# Nanobody substitutions at a strand and helix surface of ribosomal protein bS16

A surface made of β-strands and an adjoining helix poses a mixed chemical problem. Exposed backbone needs hydrogen-bond partners, charged side chains need water or a counter-charge, and the nonpolar groups between them are best covered. Here a nanobody (VHH) faces such a surface on small ribosomal subunit protein bS16 from the Terrabacteria group. All structures and binding outcomes are computed predictions, with no affinity measurements behind them.

Target sequence: MAVKIRLKRMGAKKKPFYRIVVADSRSPRDGRFIETIGTYNPVAEPAEIKIDEELALKWLQNGAKPSDTRSLLSKQGLLEKFHNLKYGK

Starting binder: QVQLVESGGGMVQPGGSLRLSCAASGFTFDFGSMAWVRRAPGKGPEWVSTINSGGDGIYYADSVKGRFTISRDNAKNTLYLQMNSLKPEDTALYYCARTFLYLDYGNLKNMIYWGQGTQVTVSS

Predicted starting complex, target first:
């Protein structure tokens, strides 16, 4: 079964910070994550997104599905890069 | 630019120990998984061990379980392999690799970058 690229909430209640993680879609929501591929700090000014693009593209090419990360990956241009790698160009 | 530089290899008698190190640069070491792969004389590459980004997902080939311990120090950008109870069959060139940890642990096609290797020789 496929894996998902998800946000894992870290940090304090009023200071959200996220790891961008890959998880097995069969695992419970609070289950063990496979690995970390980035971080997202939405309260930084400007908001800070750190993603290892090569690692993320490898996961996407191997069937990982963005869930709550789709918009974030799109804004980083990663979904466009993935589409171009998969379907030509 | 990604660099993986292995060290700590050498000659050792059977039953001995060695600790390999791999210094990483050119990528965010904290993200993603790392592996050790070895190539014995006259043989193809053999996966040895994998450790995930957090250090809590650790996997070993059956041939090294109980004798080898993989670890990482994310603050130092360094991967380690502690090798105990070494056997002549462990003689090989040992590579540090950055790996794409999918569900098929040990699949060599998942290795993204490779180091140059460090030689381990176990002679009786």
């Amino acid at each position: 079964m496929a894996v998902k690229i998800r946000l894992k909430r870290m940090g304090a209640k009023k200071k959200p910070f996220y790891r961008i993680v890959v998880a097995d879609s069969r695992s419970p929501r609070d289950g063990r994550f496979i690995e970390t591929i980035g971080t997202y700090n939405p309260v930084a000014e400007p908001a800070e997104i750190k993603i290892d693009e090569e690692l993320a593209l490898k996961w996407l090419q191997n069937g990982a599905k963005p869930s709550d990360t789709r918009s974030l990956l799109s804004k980083q241009g990663l979904l466009e890069k993935f589409h171009n790698l998969k379907y030509g160009k | 630019q990604v660099q993986l530089v292995e060290s700590g290899g050498g000659m050792v008698q059977p039953g001995g120990s060695l600790r390999l190190s791999c210094a990483a640069s050119g990528f965010t070491f904290d993200f993603g998984s790392m592996a050790w792969v070895r190539r014995a004389p006259g043989k193809g590459p053999e996966w040895v061990s994998t450790i995930n980004s957090g250090g809590d997902g650790i996997y070993y080939a059956d041939s090294v379980k109980g004798r080898f311990t993989i670890s990482r120090d994310n603050a130092k950008n360094t991967l380690y392999l502690q090798m105990n109870s070494l056997k002549p069959e462990d003689t090989a060139l040992y590579y540090c690799a950055r790996t794409f940890l999918y569900l098929d642990y040990g699949n060599l096609k998942n290795m993204i970058y490779w180091g140059q290797g460090t030689q381990v020789t176990v002679s009786s």

Residues are numbered sequentially along each chain, not by an antibody scheme.

## Trial 1: S33K

Binder Ser33, in CDR1, hydrogen-bonds to target Glu35 through both its backbone and its side chain. With S33K, the design comes out behind the start in the prediction and has no reliable pose. Lysine could in principle pair with the glutamate, but it is probably too long for a position so close to the strand.

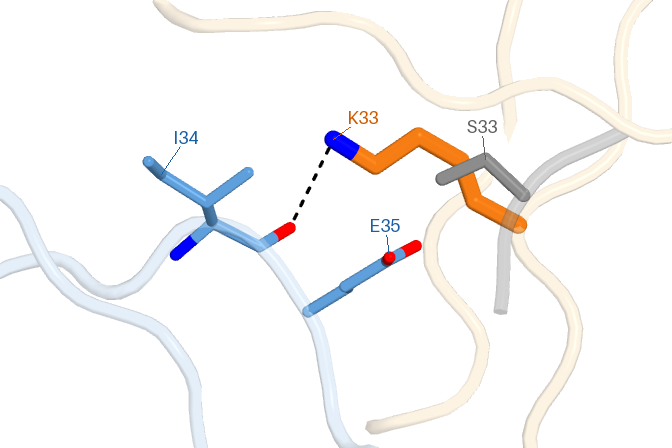
S33K beside target Ile34 and Glu35, with the old side chain gray, the new one orange and target residues blue. The close-ups each come from a single predicted structure, whose polar contacts are dashed; the discussion ignores those that don't recur across predictions.

## Trial 2: G32N

G32N adds a side chain to binder Gly32, whose backbone hydrogen-bonds to the backbone of target Thr36. The modelled interface deteriorates, and the binder's placement becomes uncertain. Glycine may permit a close approach or a backbone conformation that asparagine cannot match.

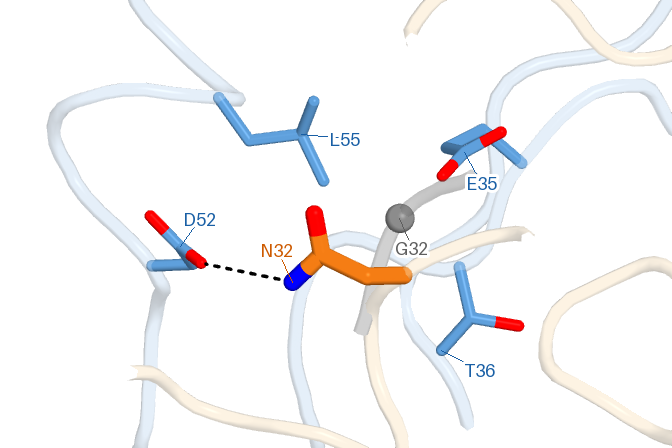
G32N with target Glu35, Thr36, Asp52 and Leu55.

## Trial 3: R98H and Y102H

Two CDR3 residues become histidine: Arg98, which forms a salt bridge with target Asp52, and Tyr102, which rests against target Trp59. The pair is predicted to be very harmful, and no dependable pose emerges. Histidine is short and mostly neutral, so loss of the salt bridge is a plausible cause, although the two effects cannot be separated.

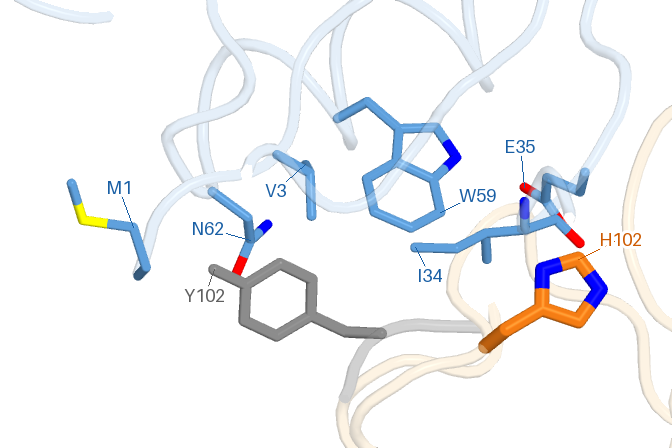
Y102H laid onto the earlier pose, near target Ile34, Trp59 and Asn62.

## Trial 4: F100E

Binder Phe100, in CDR3, lies against Lys58, Trp59 and Asn62 of the target helix. F100E comes out behind in the prediction, with its contacts unresolved. The nearby lysine apparently does not compensate for replacing a broad nonpolar ring with a carboxylate that prefers water.

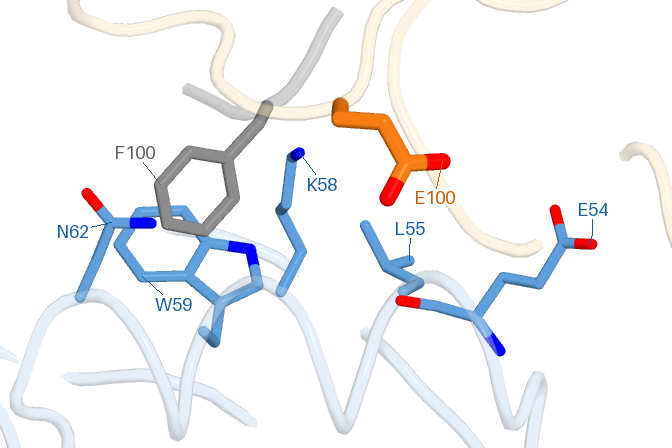
F100E facing target Lys58, Trp59 and Asn62.

## Trial 5: Y102V

Y102V replaces the binder ring that contacts target Trp59 with a small branched side chain. It is predicted to be harmless but brings no gain, so it is not kept. Valine only grazes Trp59, which suggests that the tyrosine's packing contributes little in this design.

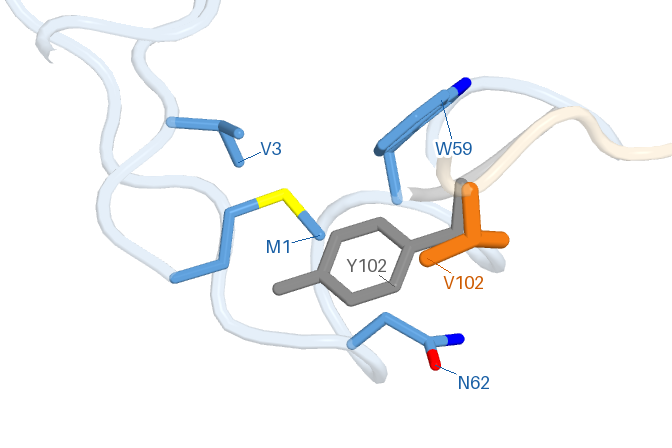
Y102V with target Met1, Val3, Trp59 and Asn62.

## Trial 6: Y102F

Y102F removes only the hydroxyl from the same tyrosine beside target Trp59. The prediction is essentially unchanged, and the start remains the best design so far. Phenylalanine still lies against Trp59, while binder Arg98 gains contact with target Leu55. The hydroxyl appears dispensable.

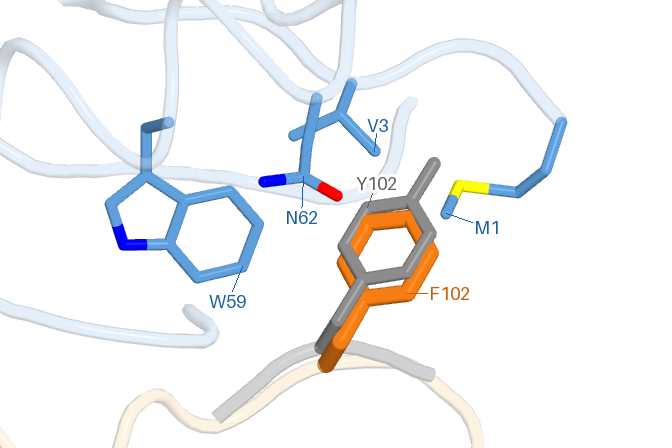
Y102F with target Met1, Val3, Trp59 and Asn62.

## Trial 7: T28K and R98H

Both substitutions lie near target Asp52, which binder Thr28 brushes from CDR1 and binder Arg98 holds in a salt bridge. The modelled interface deteriorates sharply, leaving no trustworthy pose. R98H is common to this large loss and that of trial 3, which points to the arginine, although neither trial changes it alone.

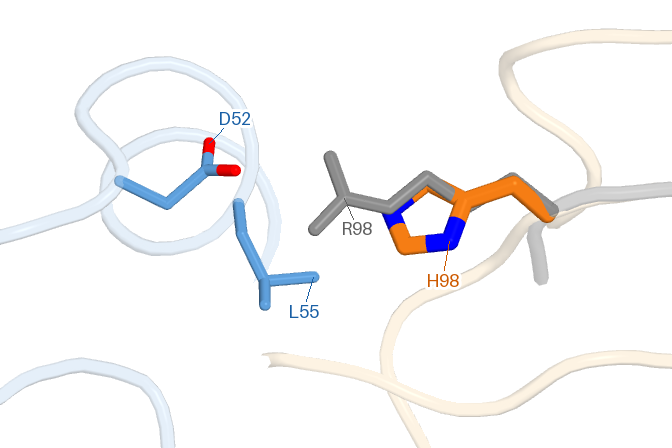
R98H laid onto the earlier pose, beside target Asp52 and Leu55.

## Trial 8: F100Q

F100Q puts a neutral amide in place of the binder ring that covers target Lys58, Trp59 and Asn62. The substitution is predicted to be harmful, and the new side chain cannot be placed reliably. Since glutamine and glutamate both fall behind, lost nonpolar packing is a likelier explanation than charge.

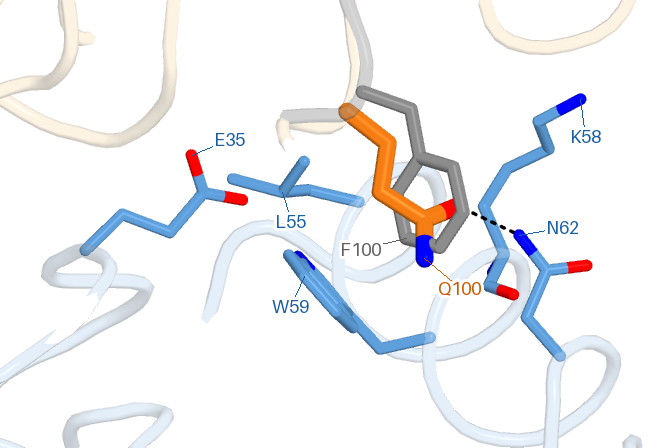
F100Q near target Leu55, Lys58, Trp59 and Asn62.

## Trial 9: F31Y and S53Y

Binder Phe31, in CDR1, nestles among target Thr36, Ile37, Gly38, Thr39, Lys50 and Asp52, while Ser53, in CDR2, hydrogen-bonds to the target backbone at Thr36. With tyrosine at both positions, the design comes out far behind in the prediction and lacks a settled pose. An added hydroxyl may not fit the snug site at 31, or a ring may crowd the strand at 53.

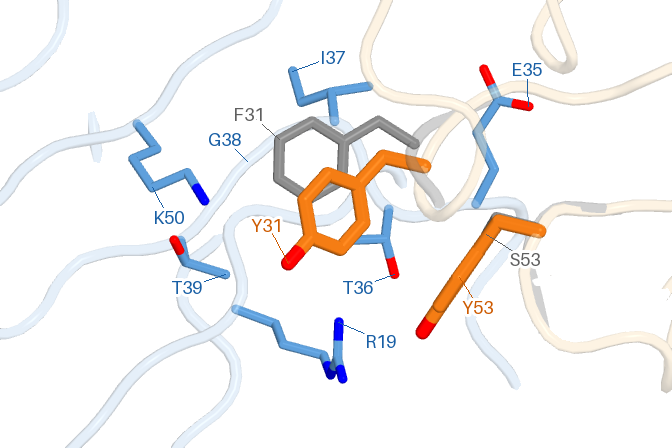
F31Y and S53Y laid onto the earlier pose, along target Glu35 to Thr39.

## Trial 10: D30E

D30E lengthens binder Asp30, a CDR1 residue with no stable target contact, by one methylene. The modelled interface improves, and this variant becomes the best design so far. Glu30 makes only a glancing contact with target Thr36, too little to explain the gain, though the carboxylate's longer reach may matter.

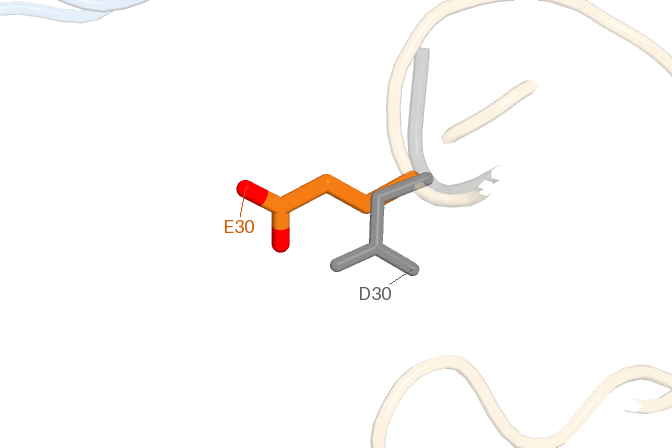
D30E, with no target residue close enough to be drawn.

## Trial 11: F100H and Y102E

In the D30E design, binder Phe100 still covers target Lys58, Trp59 and Asn62. Binder Tyr102 touches the last two and hydrogen-bonds to the Asn62 backbone. Together, F100H and Y102E are predicted to be very harmful, and the pose is uncertain. More polar groups probably suit the tryptophan surface poorly, in line with the earlier substitutions at 100, but each one's share is unknown.

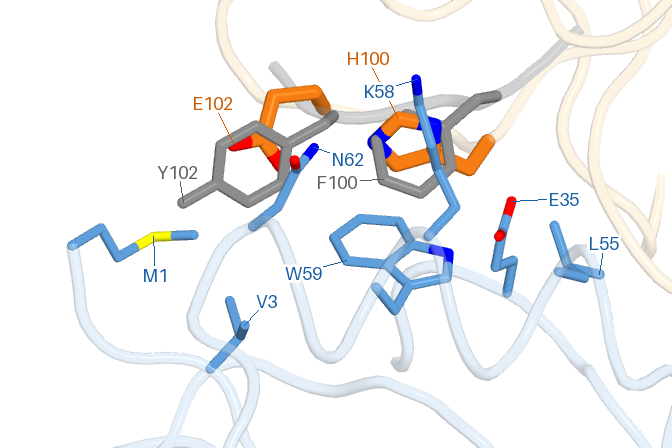
F100H and Y102E around target Lys58, Trp59 and Asn62.

## Trial 12: F27H and E30N

These CDR1 substitutions replace Phe27, which lightly touches target Asp52, and Glu30, which lightly touches target Thr36. The variant falls far behind in the prediction, with no clear binding geometry. Such marginal contacts do not explain the loss. Phe27 may support the loop's shape, or the charge at binder position 30 may matter.

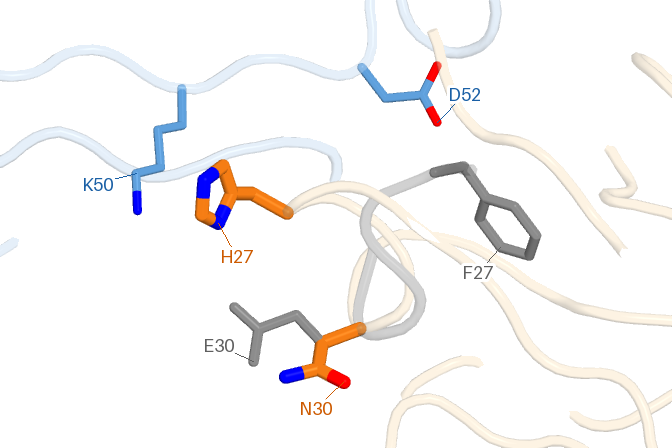
F27H and E30N with target Lys50 and Asp52.

## Trial 13: S33I and R98Y

S33I removes the binder hydroxyl that bonds to target Glu35, and R98Y removes the arginine that pairs with target Asp52 and leans on Leu55. The modelled interface deteriorates greatly, and no new contacts can be assigned. Crowding at 33 and a lost salt bridge at 98 would each agree with earlier trials.

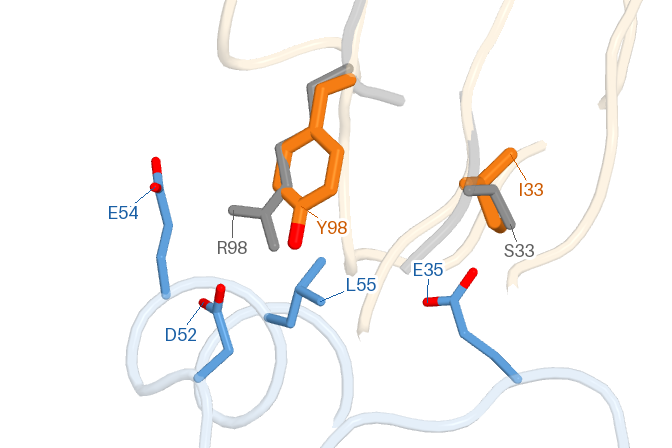
S33I and R98Y laid onto the earlier pose, near target Glu35, Asp52 and Leu55.

## Trial 14: G57L

Binder Gly57, in CDR2, has no persistent contact with the target. G57L comes out level in the prediction and is not carried forward. The leucine reaches target Arg32, and binder Ser53 gains packing against target Thr36. Contact with a flexible arginine at the rim may bury too little nonpolar surface to help.

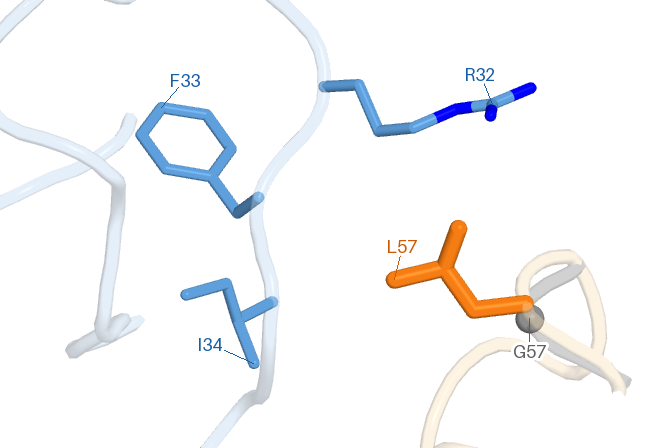
G57L beside target Arg32, Phe33 and Ile34.

## Trial 15: G32L and Y102F

G32L enlarges the binder glycine paired with target Thr36, and Y102F removes the hydroxyl from the tyrosine contacting target Trp59 and Asn62. The combination is predicted to be very harmful and yields no reliable pose. Because Y102F alone is neutral in the starting design and G32N is harmful there, the leucine is the likelier cause.

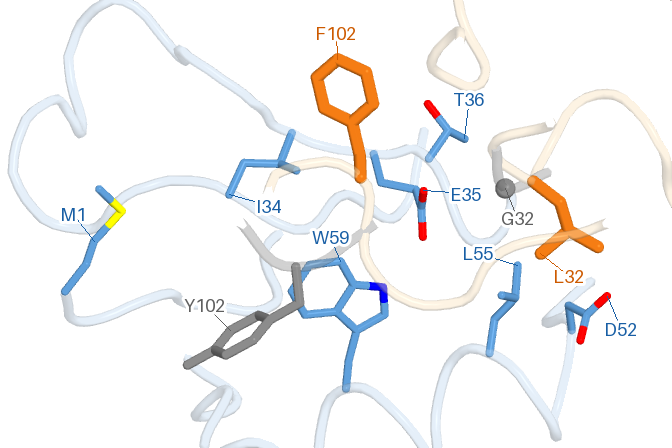
G32L and Y102F laid onto the earlier pose, with target Glu35, Thr36 and Trp59.

## Trial 16: L101N and Y102V

These substitutions alter CDR3 neighbors: Leu101, which lies against target Ile34, and Tyr102, which contacts target Trp59 and Asn62. The variant comes out ahead in the prediction, and both join D30E in the best design so far.

The two positions trade partners, with Asn101 now against target Trp59 and Val102 against target Ile34. Binder Leu103 also reaches Ile34, and binder Ser53 settles against target Thr36. The gain may reflect a rearranged loop more than either side chain on its own.

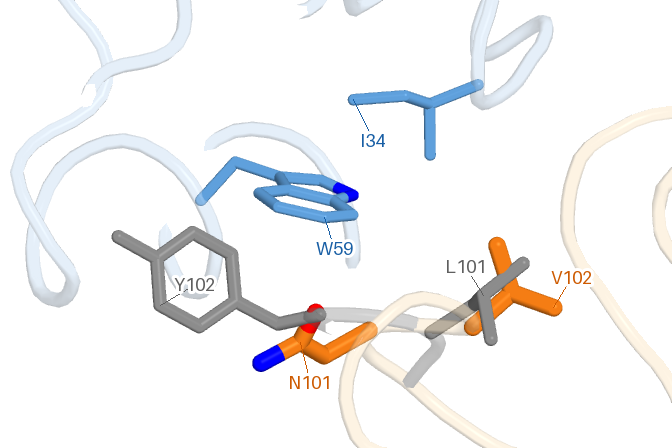
L101N and Y102V near target Ile34 and Trp59, with the old binder laid onto the new pose.

## Trial 17: S33G and N101M

S33G removes the binder side chain that hydrogen-bonds to target Glu35, and N101M replaces the amide resting on target Trp59. The modelled interface improves, and both substitutions are kept.

Binder Gly33 retains the backbone bond to Glu35, and Met101 spreads over target Lys58, Trp59 and Asn62. Binder Phe100 shifts from Trp59 and Asn62 to target Glu54 and Leu55, while binder Arg98 loses contact with Leu55 and Val102 gains contact with target Glu35. Flexible, nonpolar methionine plausibly covers the helix better, though glycine may also contribute.

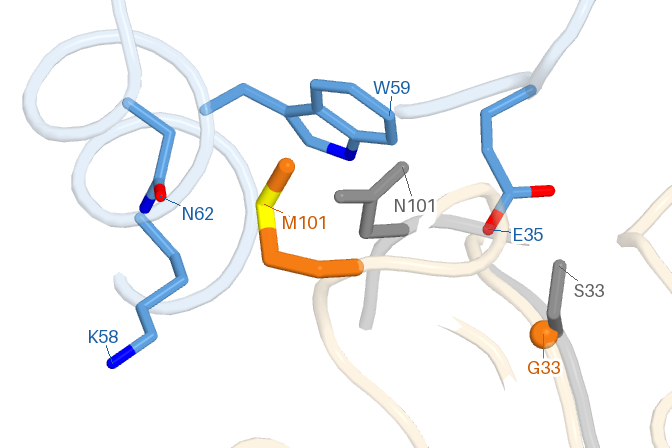
S33G and N101M with target Glu35, Lys58, Trp59 and Asn62.

## Trial 18: T99N

Binder Thr99, in CDR3, makes no consistent target contact. T99N is predicted to be helpful and is carried forward. Asn99 only skims target Glu35, so direct contact does not account for the result. Removing a β-branched residue might ease the loop's conformation.

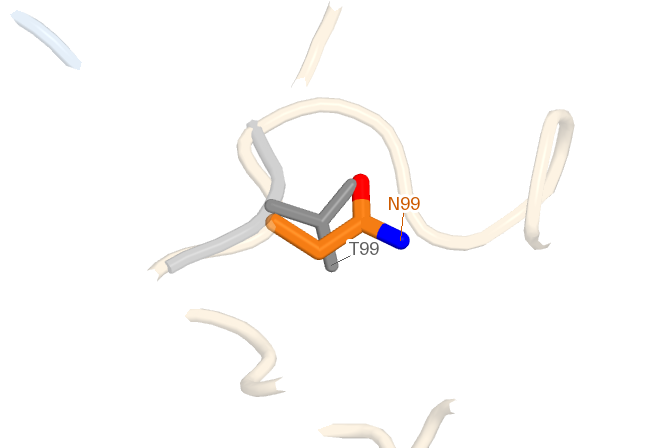
T99N, with no target residue near enough to be shown.

## Trial 19: S53N and M101I

Binder Ser53 now hydrogen-bonds to target Glu35 and the Thr36 backbone, while Met101 covers target Lys58, Trp59 and Asn62. With S53N and M101I, the design comes out far behind in the prediction, and neither is kept.

Ile101 touches the same helix residues. Asn53 hydrogen-bonds to target Thr36 but merely rests against Glu35. Binder Asp56 loses its salt bridge with target Arg32, and binder Val102 leaves target Glu35 and Trp59. These losses seem to outweigh a new backbone bond from binder Phe100 to Trp59 and contact between binder Ile112 and target Lys58. The larger residue at 53 may displace CDR2, but an effect of isoleucine cannot be excluded.

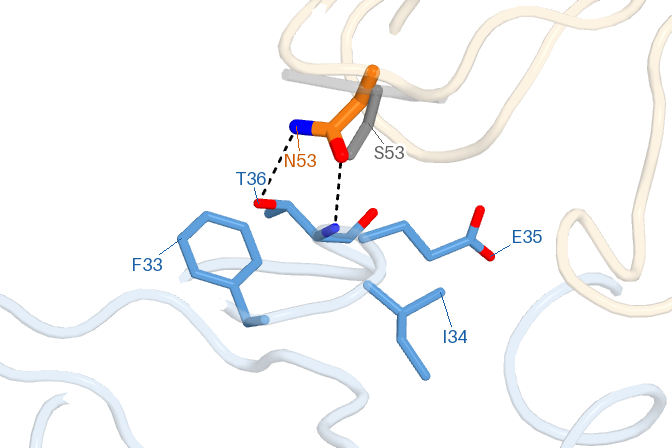
S53N beside target Phe33, Ile34, Glu35 and Thr36.

## The best design and what the target favors

The best design overall is that of trial 18. It differs from the start by D30E, S33G, T99N, L101M and Y102V, comes out far ahead of it in the prediction, and has a confidently modelled interface.

Final binder: QVQLVESGGGMVQPGGSLRLSCAASGFTFEFGGMAWVRRAPGKGPEWVSTINSGGDGIYYADSVKGRFTISRDNAKNTLYLQMNSLKPEDTALYYCARNFMVLDYGNLKNMIYWGQGTQVTVSS

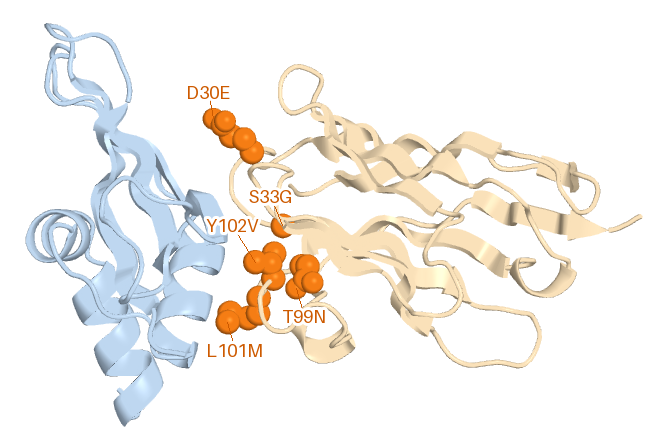
The final complex, with the target pale blue, the binder pale orange and side chains that differ from the start as orange spheres.

Along the target strand, the predictions favor small binder residues that allow close hydrogen bonding. Gly32 pairs with the backbone of target Thr36, Gly33 bonds to target Glu35, and Ser53 bonds to both. Beside them, binder Phe31 supplies broad aromatic packing, although it is never varied alone.

Over the target helix, the predictions favor a nonpolar CDR3 surface. Binder Phe100 covers target Glu54, Leu55 and Lys58, while binder Met101, Val102 and Leu103 gather around target Trp59. Position 102 does not need a ring. Salt bridges surround this core, linking binder Arg98 to target Asp52, binder Asp56 to target Arg32, and binder Glu30 to target Arg19. The last is a possible reason for the benefit of D30E.

The predictions most clearly disfavor larger side chains at binder positions 32 and 33 and polar ones at 100. Evidence from paired substitutions also argues against replacing Arg98 or enlarging Ser53.